Client: The target is the molybdopterin synthase sulfur carrier subunit from Cyanobacteriota. Its site mixes exposed hydrophobic side chains with charged ones and a glycine-rich tail. How does a binder cover the greasy part without stranding polar groups away from water?

Target sequence: MQQSSGSITVRLFAALREQAGWDQRSWPLTSGANALSVWQALGFGDAIPDGTRVAINQEFESPRQQLQQGDELAFLPPISGG

Starting minibinder, 75 residues: SNLTPEEREAVARFLYAIREMADNAFEQWENGKLSREDAEDIVEFLEPVYDKQKELVRDEEVEERFEEILRIIRQ

In silico complex, binder last:
């Protein structure tokens, strides 16, 4: 199987944008990467908290969905306590 | 379109979630708990997310709500 190389675009909203200090950036794509591994690499913790939504190419997806070259990955934290 | 019952339920949950996220961003902005920029960014991101699903189910109330929220926030 050919190893993927390249990059994705990561977008962060609200508190995540504030925590990271940026709202959008190119991010290196590693073999087997998914939203969860990117979340961990960003330093946000071992698990994506309940209420945080993951979107890949503007579709809500499982954090376990494998990423591909050129994907846009967005994390949207919960806005209210319910 | 001809959706199965399972697909119809999933679309309903999706539309509810989309509407809830937009309403929550607007409410938090109104209450001073979310900046205008953050609220606008969230609602603007939800529009294309909705657009990708509208071929399965179109919901004019969701569309009108996005427009209303953005109009008010952008004043």
């Amino acid at each position: 199987m050919q190893q993927s190389s390249g990059s994705i675009t990561v977008r962060l909203f609200a508190a995540l944008r504030e925590q990271a200090g940026w709202d959008q950036r190119s991010w290196p794509l590693t073999s087997g990467a998914n939203a969860l591994s990117v979340w961990q690499a960003l330093g946000f913790g071992d698990a994506i908290p309940d209420g945080t939504r993951v979107a890949i190419n503007q579709e809500f997806e499982s954090p376990r969905q494998q990423l591909q070259q050129g994907d846009e990955l967005a994390f949207l934290p919960p806005i209210s306590g319910g | 379109s001809n959706l199965t019952p399972e697909e119809r339920e999933a679309v309903a949950r999706f539309l509810y979630a989309i509407r809830e996220m937009a309403d929550n961003a607007f409410e938090q902005w109104e209450n001073g708990k979310l900046s205008r920029e953050d609220a606008e960014d969230i609602v603007e991101f939800l529009e294309p997310v909705y657009d990708k699903q509208k071929e399965l189910v179109r919901d004019e109330e969701v569309e009108e709500r996005f427009e209303e929220i953005l109009r008010i926030i952008r004043q």

Consultant: We can follow the mutations, each made in the binder on the current lead. All structures and binding effects here are predicted by a model, and none is an experimental result.

Client: The first trial puts serine in place of Thr4 and alanine in place of both Asp41 and Phe45. Thr4 has no steady contact, Asp41 touches target Phe13, and Phe45 lies across target Arg11, Phe13, Ala55, Ala74 and Leu76.

Consultant: This is computed to be strongly unfavorable, with no reliable binding pose. Losing the ring probably uncovers that largely hydrophobic patch, though the mutations are not separated.

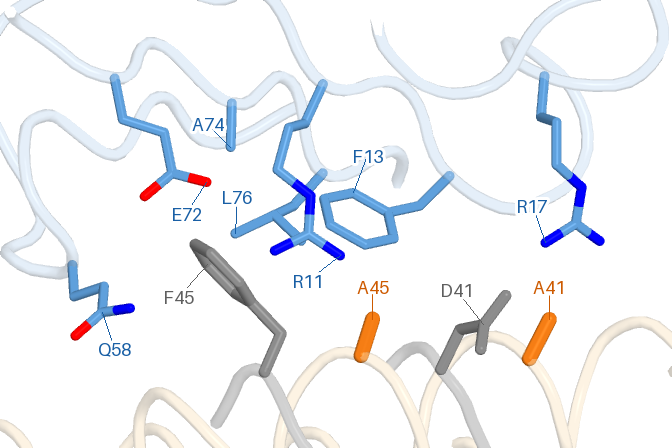
Alanines replace Phe45 and Asp41 near target Phe13 and Leu76, with old side chains gray, new ones orange and target residues blue. The close-ups each come from a single predicted structure, whose polar contacts are dashed; only those that persist from model to model count as bonds in the text.

Client: What about leucine in place of Phe45 on that patch, alanine in place of Gln53, which grazes target Glu59, and arginine in place of Glu55, which has no steady partner?

Consultant: It is far inferior by the score, and the binder cannot be placed confidently. Leucine is hydrophobic but may lack the ring's reach.

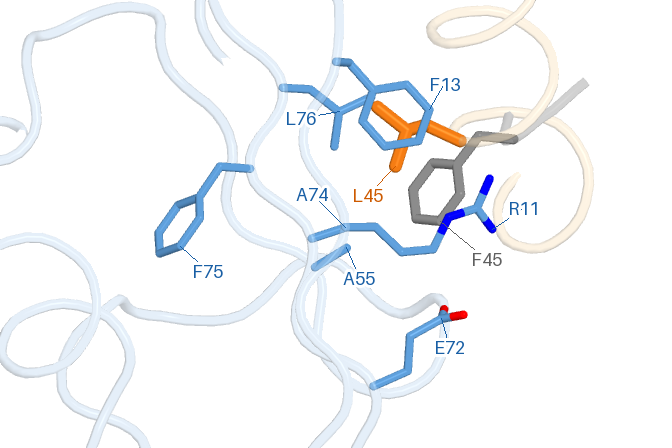
Leucine replaces Phe45, overlaid on the lead's pose near target Phe13 and Ala74.

Client: And leucine in place of Phe45 with arginine in place of Leu46, which only brushes target Phe60?

Consultant: That is also far inferior, with no dependable pose. Besides removing the ring, it may force a charge into nonpolar surroundings.

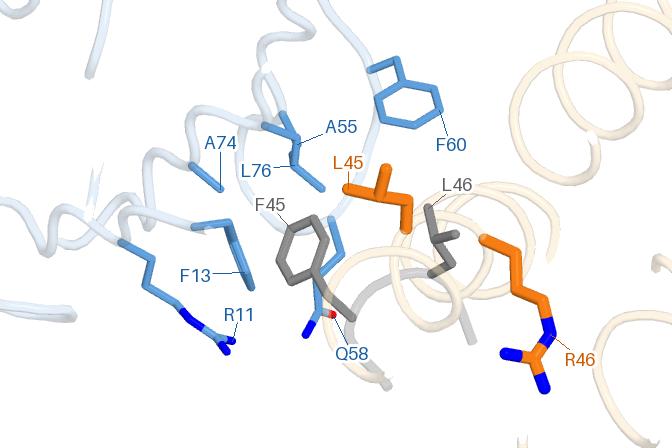
Leucine and arginine replace Phe45 and Leu46, overlaid on the lead's pose near target Phe13 and Phe60.

Client: Next is isoleucine in place of Phe45, leucine in place of Gln28, which grazes target Ser80, and methionine in place of Glu37, which is off the interface.

Consultant: The set is computed to be very unfavorable, and no convincing complex emerges. Branched isoleucine may be a poor substitute for a flat ring.

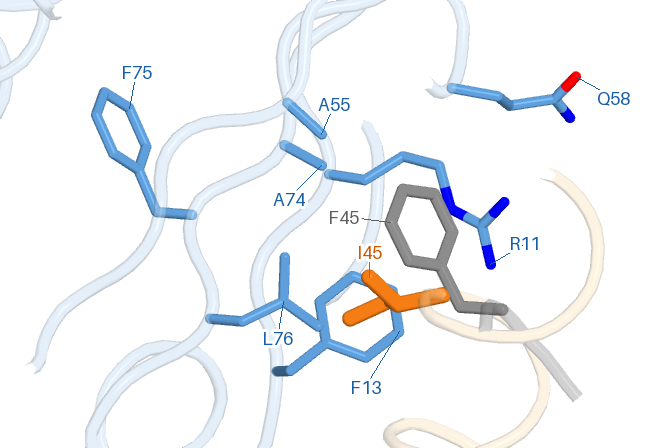
Isoleucine replaces Phe45, overlaid on the lead's pose near target Phe13 and Leu76.

Client: How about glutamine in place of Glu47, which lacks a steady contact, and isoleucine in place of Val49, which rests on target Gln58 and Phe60?

Consultant: The pair is inferior by the score. Ile49 keeps the same partners and Gln47 gains none, so the contacts do not explain the drop.

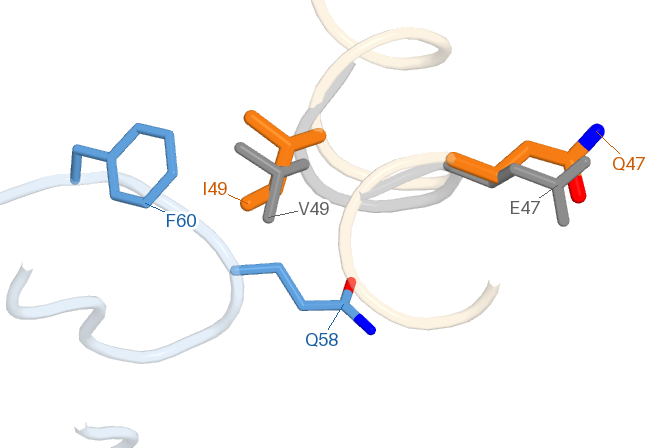
Isoleucine and glutamine replace Val49 and Glu47, shown with target Gln58 and Phe60.

Client: Take phenylalanine in place of Met21, which meets target Arg53, Phe60 and Leu76, and tryptophan in place of Ile42, which meets target Phe13.

Consultant: This is computed to be strongly unfavorable, leaving the pose uncertain. Either rigid ring might crowd a space that the original side chain already fills.

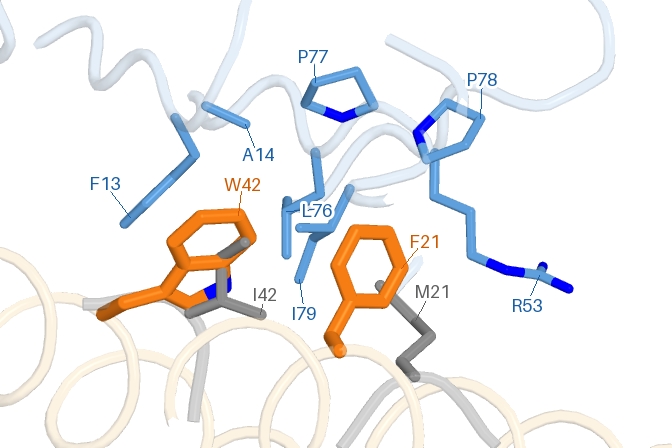
Phenylalanine and tryptophan replace Met21 and Ile42 near target Phe13, Arg53 and Leu76.

Client: What of alanine in place of Asp41 and glutamine in place of Phe45, both neighbors of target Phe13?

Consultant: It is far inferior by the score and yields no trustworthy pose. A polar amide is probably poor cover for the hydrophobic patch.

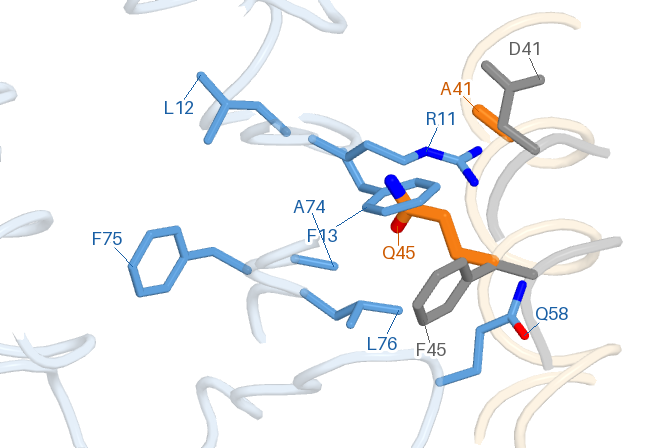
Glutamine and alanine replace Phe45 and Asp41, overlaid on the lead's pose near target Phe13 and Ala74.

Client: Now alanine in place of Asp41, beside target Phe13, comes with serine in place of Asn31, which has no steady contact.

Consultant: This is computed to be favorable, and both mutations enter the current lead. Ala41 still touches target Phe13, while Ser31 has no partner. A helix-friendly methyl group may suit that ring better than a carboxylate, though serine could contribute. The earlier losses involving Ala41 now point more toward the removal of Phe45.

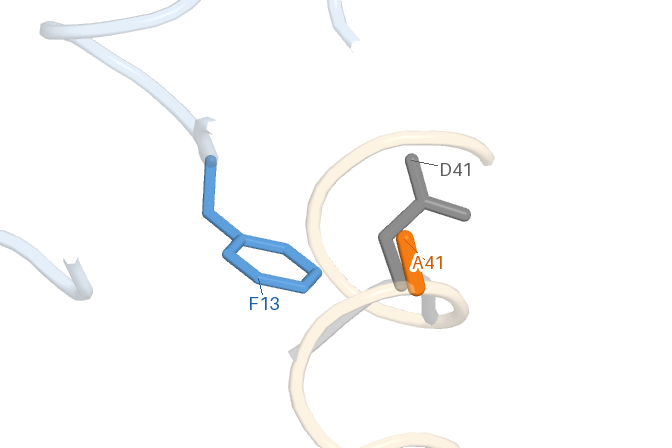
Alanine replaces Asp41 beside target Phe13.

Client: Next come alanine in place of Glu27, aspartate in place of Gln28 and leucine in place of Phe45. Glu27 has no steady partner, Gln28 now hydrogen bonds to the backbone of target Ser80, and Phe45 covers its patch plus target Gln58.

Consultant: The variant is far inferior by the score, without a credible pose. Leu45 is the likeliest cause, having now fared badly with different companions.

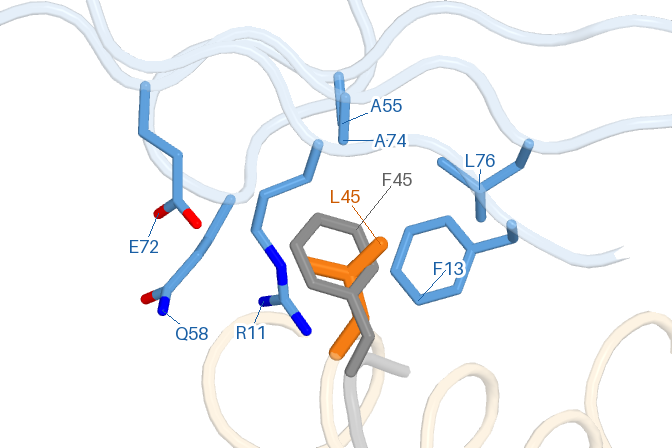
Leucine replaces Phe45 near target Phe13, Ala55 and Leu76.

Client: And threonine in place of Val49, against target Gln58 and Phe60, with glutamine in place of Lys52, against target Gln58 and Glu59?

Consultant: They are computed to be very unfavorable, and the binder's placement is unresolved. A hydroxyl beside the target's ring, or a lost positive charge near its glutamate, could be responsible.

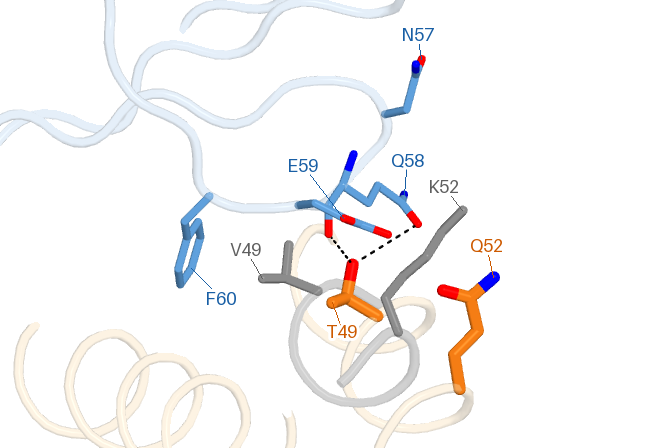
Threonine and glutamine replace Val49 and Lys52 near target Gln58, Glu59 and Phe60.

Client: What about isoleucine in place of Glu20, off the interface, and glutamate in place of Leu46, which skims target Phe60?

Consultant: That is far inferior, again with no reliable pose. Both charges tried at binder position 46 accompany large losses, so leucine may support the binder's own hydrophobic packing.

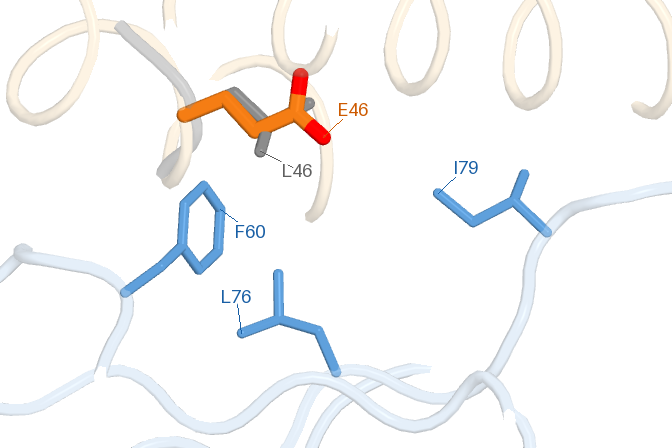
Glutamate replaces Leu46 near target Phe60, Leu76 and Ile79.

Client: Consider aspartate in place of Gln28, arginine in place of Pro48 and isoleucine in place of Val49. Gln28 bonds to the backbone of target Ser80, Pro48 touches target Gln58, and Val49 touches target Gln58 and Phe60.

Consultant: This is superior by the score, and all three pass into the current lead. Asp28 hydrogen bonds to the backbone of target Ser80, Gly81 and Gly82, and to the serine's side chain. Binder Asn24 gains a bond to the backbone of target Ile79 and contacts with target Ser80 and Gly81. Arg48 sits near the like charge of target Arg11, and Ile49 keeps valine's partners. Securing the tail plausibly explains the gain, since glycines leave their backbone accessible, but no mutation is isolated.

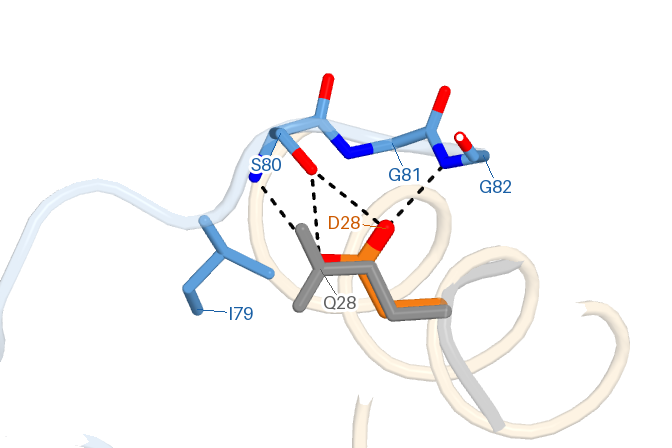
Aspartate replaces Gln28 beside target Ser80, Gly81 and Gly82.

Client: Then comes serine in place of Ala41, on target Phe13, with asparagine in place of Leu46, lightly touching target Phe60 and Leu76.

Consultant: The pair is computed to be strongly unfavorable. Ser41 still meets target Phe13, and Asn46 grazes only target Leu76. The contacts change little, so the cost may lie in adding polarity to a nonpolar region.

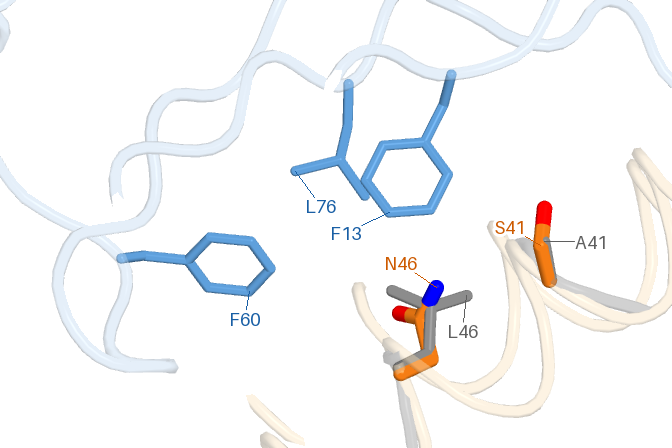
Serine and asparagine replace Ala41 and Leu46 near target Phe13, Phe60 and Leu76.

Client: How about lysine in place of Phe45, on the hydrophobic patch, and leucine in place of Arg48, near target Arg11?

Consultant: It is about level by the score, so the current lead stays. Lys45 touches target Phe13, hydrogen bonds to target Gln58 and forms a salt bridge with target Glu72. Leu48 meets target Gln58, while binder Ile18 loses target Phe60. The new polar bonds and relief of charge repulsion may offset the missing ring, which is evidently replaceable in this setting.

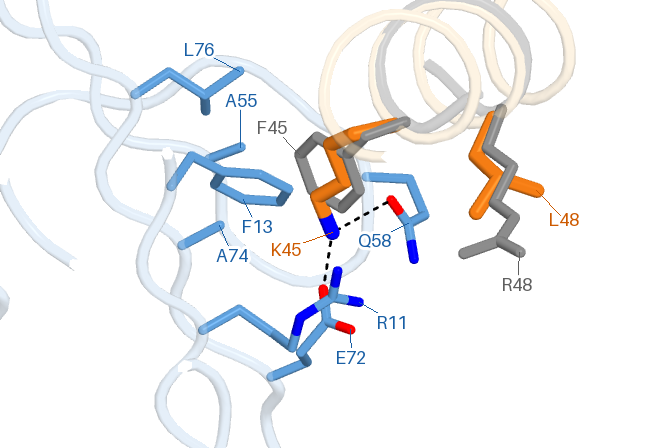
Lysine and leucine replace Phe45 and Arg48 near target Phe13, Gln58 and Glu72.

Client: And valine in place of Phe45, on the same patch, with tryptophan in place of Ile49, on target Gln58 and Phe60?

Consultant: This is far inferior by the score, with no settled pose. Valine may leave a gap, while tryptophan may be too bulky.

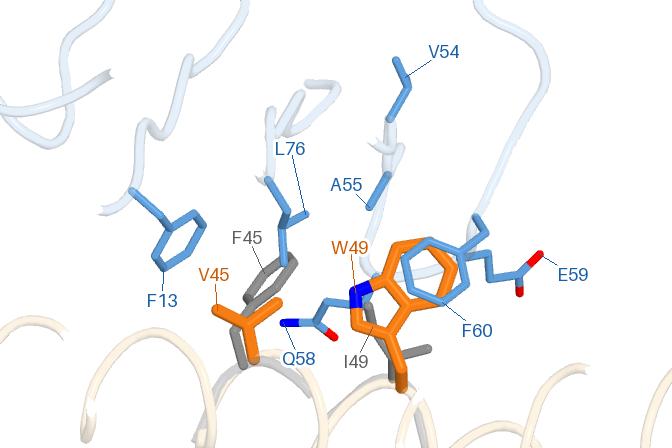
Valine and tryptophan replace Phe45 and Ile49, overlaid on the lead's pose near target Phe13 and Phe60.

Client: What of methionine in place of Ile49, against target Gln58 and Phe60, and lysine in place of Leu56, which has no steady contact?

Consultant: They are computed to be favorable, and both join the current lead. Met49 keeps those partners and adds target Glu59, while Lys56 has none. Salt bridges appear from binder Arg48 to target Glu72 and from binder Lys52 to target Glu59, although Phe45 loses target Arg11. Flexible methionine may let the helix settle into better charge pairing, but Lys56 could help indirectly.

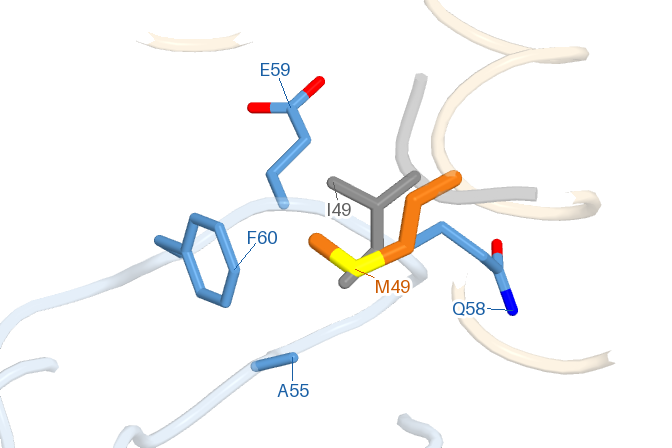
Methionine replaces Ile49 near target Gln58, Glu59 and Phe60.

Client: Next is tryptophan in place of Ile18, on target Phe60, and glutamate in place of Phe45, on target Phe13, Ala55, Ala74 and Leu76.

Consultant: The result is far inferior by the score. Glu45 keeps target Phe13 and pairs with target Arg11, but lies near the negative charge of target Glu72. Trp18 scarcely reaches target Phe60. Lost packing and repulsion probably outweigh the salt bridge.

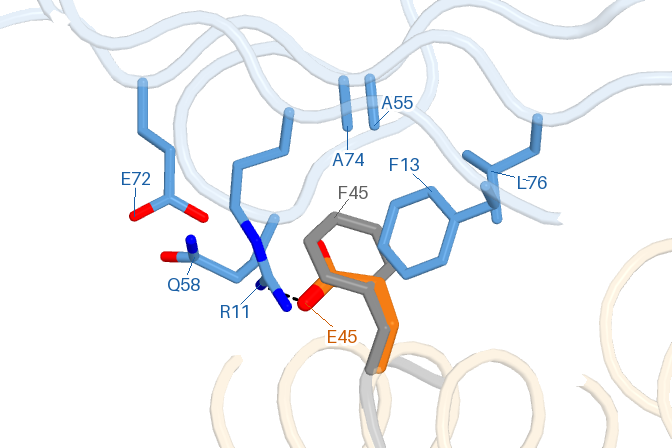
Glutamate replaces Phe45 near target Arg11, Phe13 and Glu72.

Client: Take serine in place of Asn24 and leucine in place of Lys52. Asn24 bonds to the backbone of target Ile79 and lies along the tail. Lys52 bonds to the backbone of target Asn57, touches target Gln58 and pairs with target Glu59.

Consultant: This is computed to be unfavorable. Ser24 merely touches target Ile79, Leu52 touches only target Gln58, and binder Arg48 loses its salt bridge. Serine is probably too short for the tail bond, and leucine's side chain cannot make lysine's polar links. Either could account for the loss.

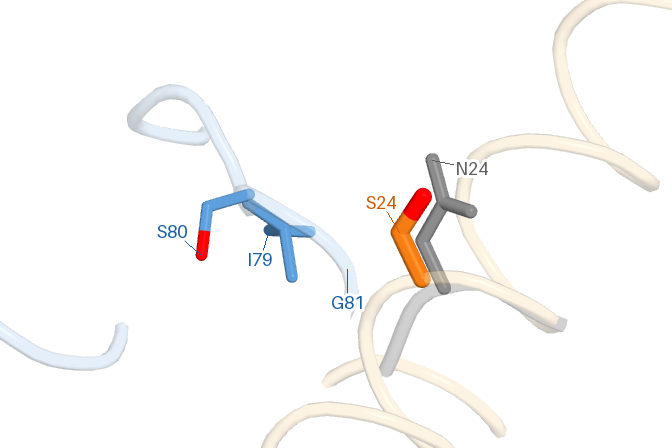
Serine replaces Asn24 beside target Ile79, Ser80 and Gly81.

Client: And tryptophan in place of both Ala41, on target Phe13, and Leu46, which brushes target Leu76?

Consultant: That is computed to be strongly unfavorable, with no dependable complex. The large rings may keep the helix from seating against the target.

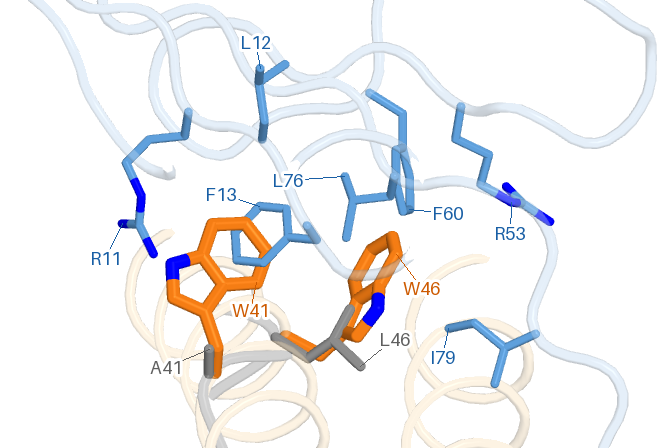
Tryptophans replace Ala41 and Leu46, overlaid on the lead's pose near target Phe13 and Leu76.

Client: Which design is best overall?

Consultant: The one carrying Asp28, Ser31, Ala41, Arg48, Met49 and Lys56. It is far superior to the start by the score, and its interface is predicted with confidence.

Final sequence: SNLTPEEREAVARFLYAIREMADNAFEDWESGKLSREDAEAIVEFLERMYDKQKEKVRDEEVEERFEEILRIIRQ

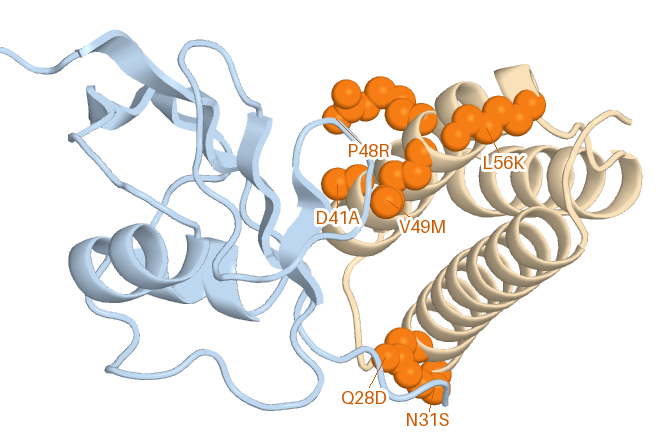
The final complex shows the target in pale blue, the binder in pale orange and the side chains changed from the start as orange spheres.

Client: So what does this target want from a binder?

Consultant: The predictions favor a hydrophobic center. Binder Phe45 covers target Phe13, Ala55, Ala74 and Leu76, with small Ala41 and aliphatic Ile42 also against target Phe13. Binder Phe14, Ile18, Met21 and flexible Met49 gather around target Phe60.

At the edges they favor matched polar groups. Binder Asn24, Asp28 and Lys33 hydrogen bond to the backbone of the target's tail, while positive Arg48 and Lys52 pair with target Glu72 and Glu59, respectively.

They disfavor small, aliphatic, amide or acidic replacements for binder Phe45; only lysine, alongside Leu48, holds level. They also argue against charged or polar residues at binder position 46, bulky new rings around the center, and giving up the polar bonds at positions 24 and 52. Because the mutations come in groups, these preferences are inferences, best supported where a position varies repeatedly.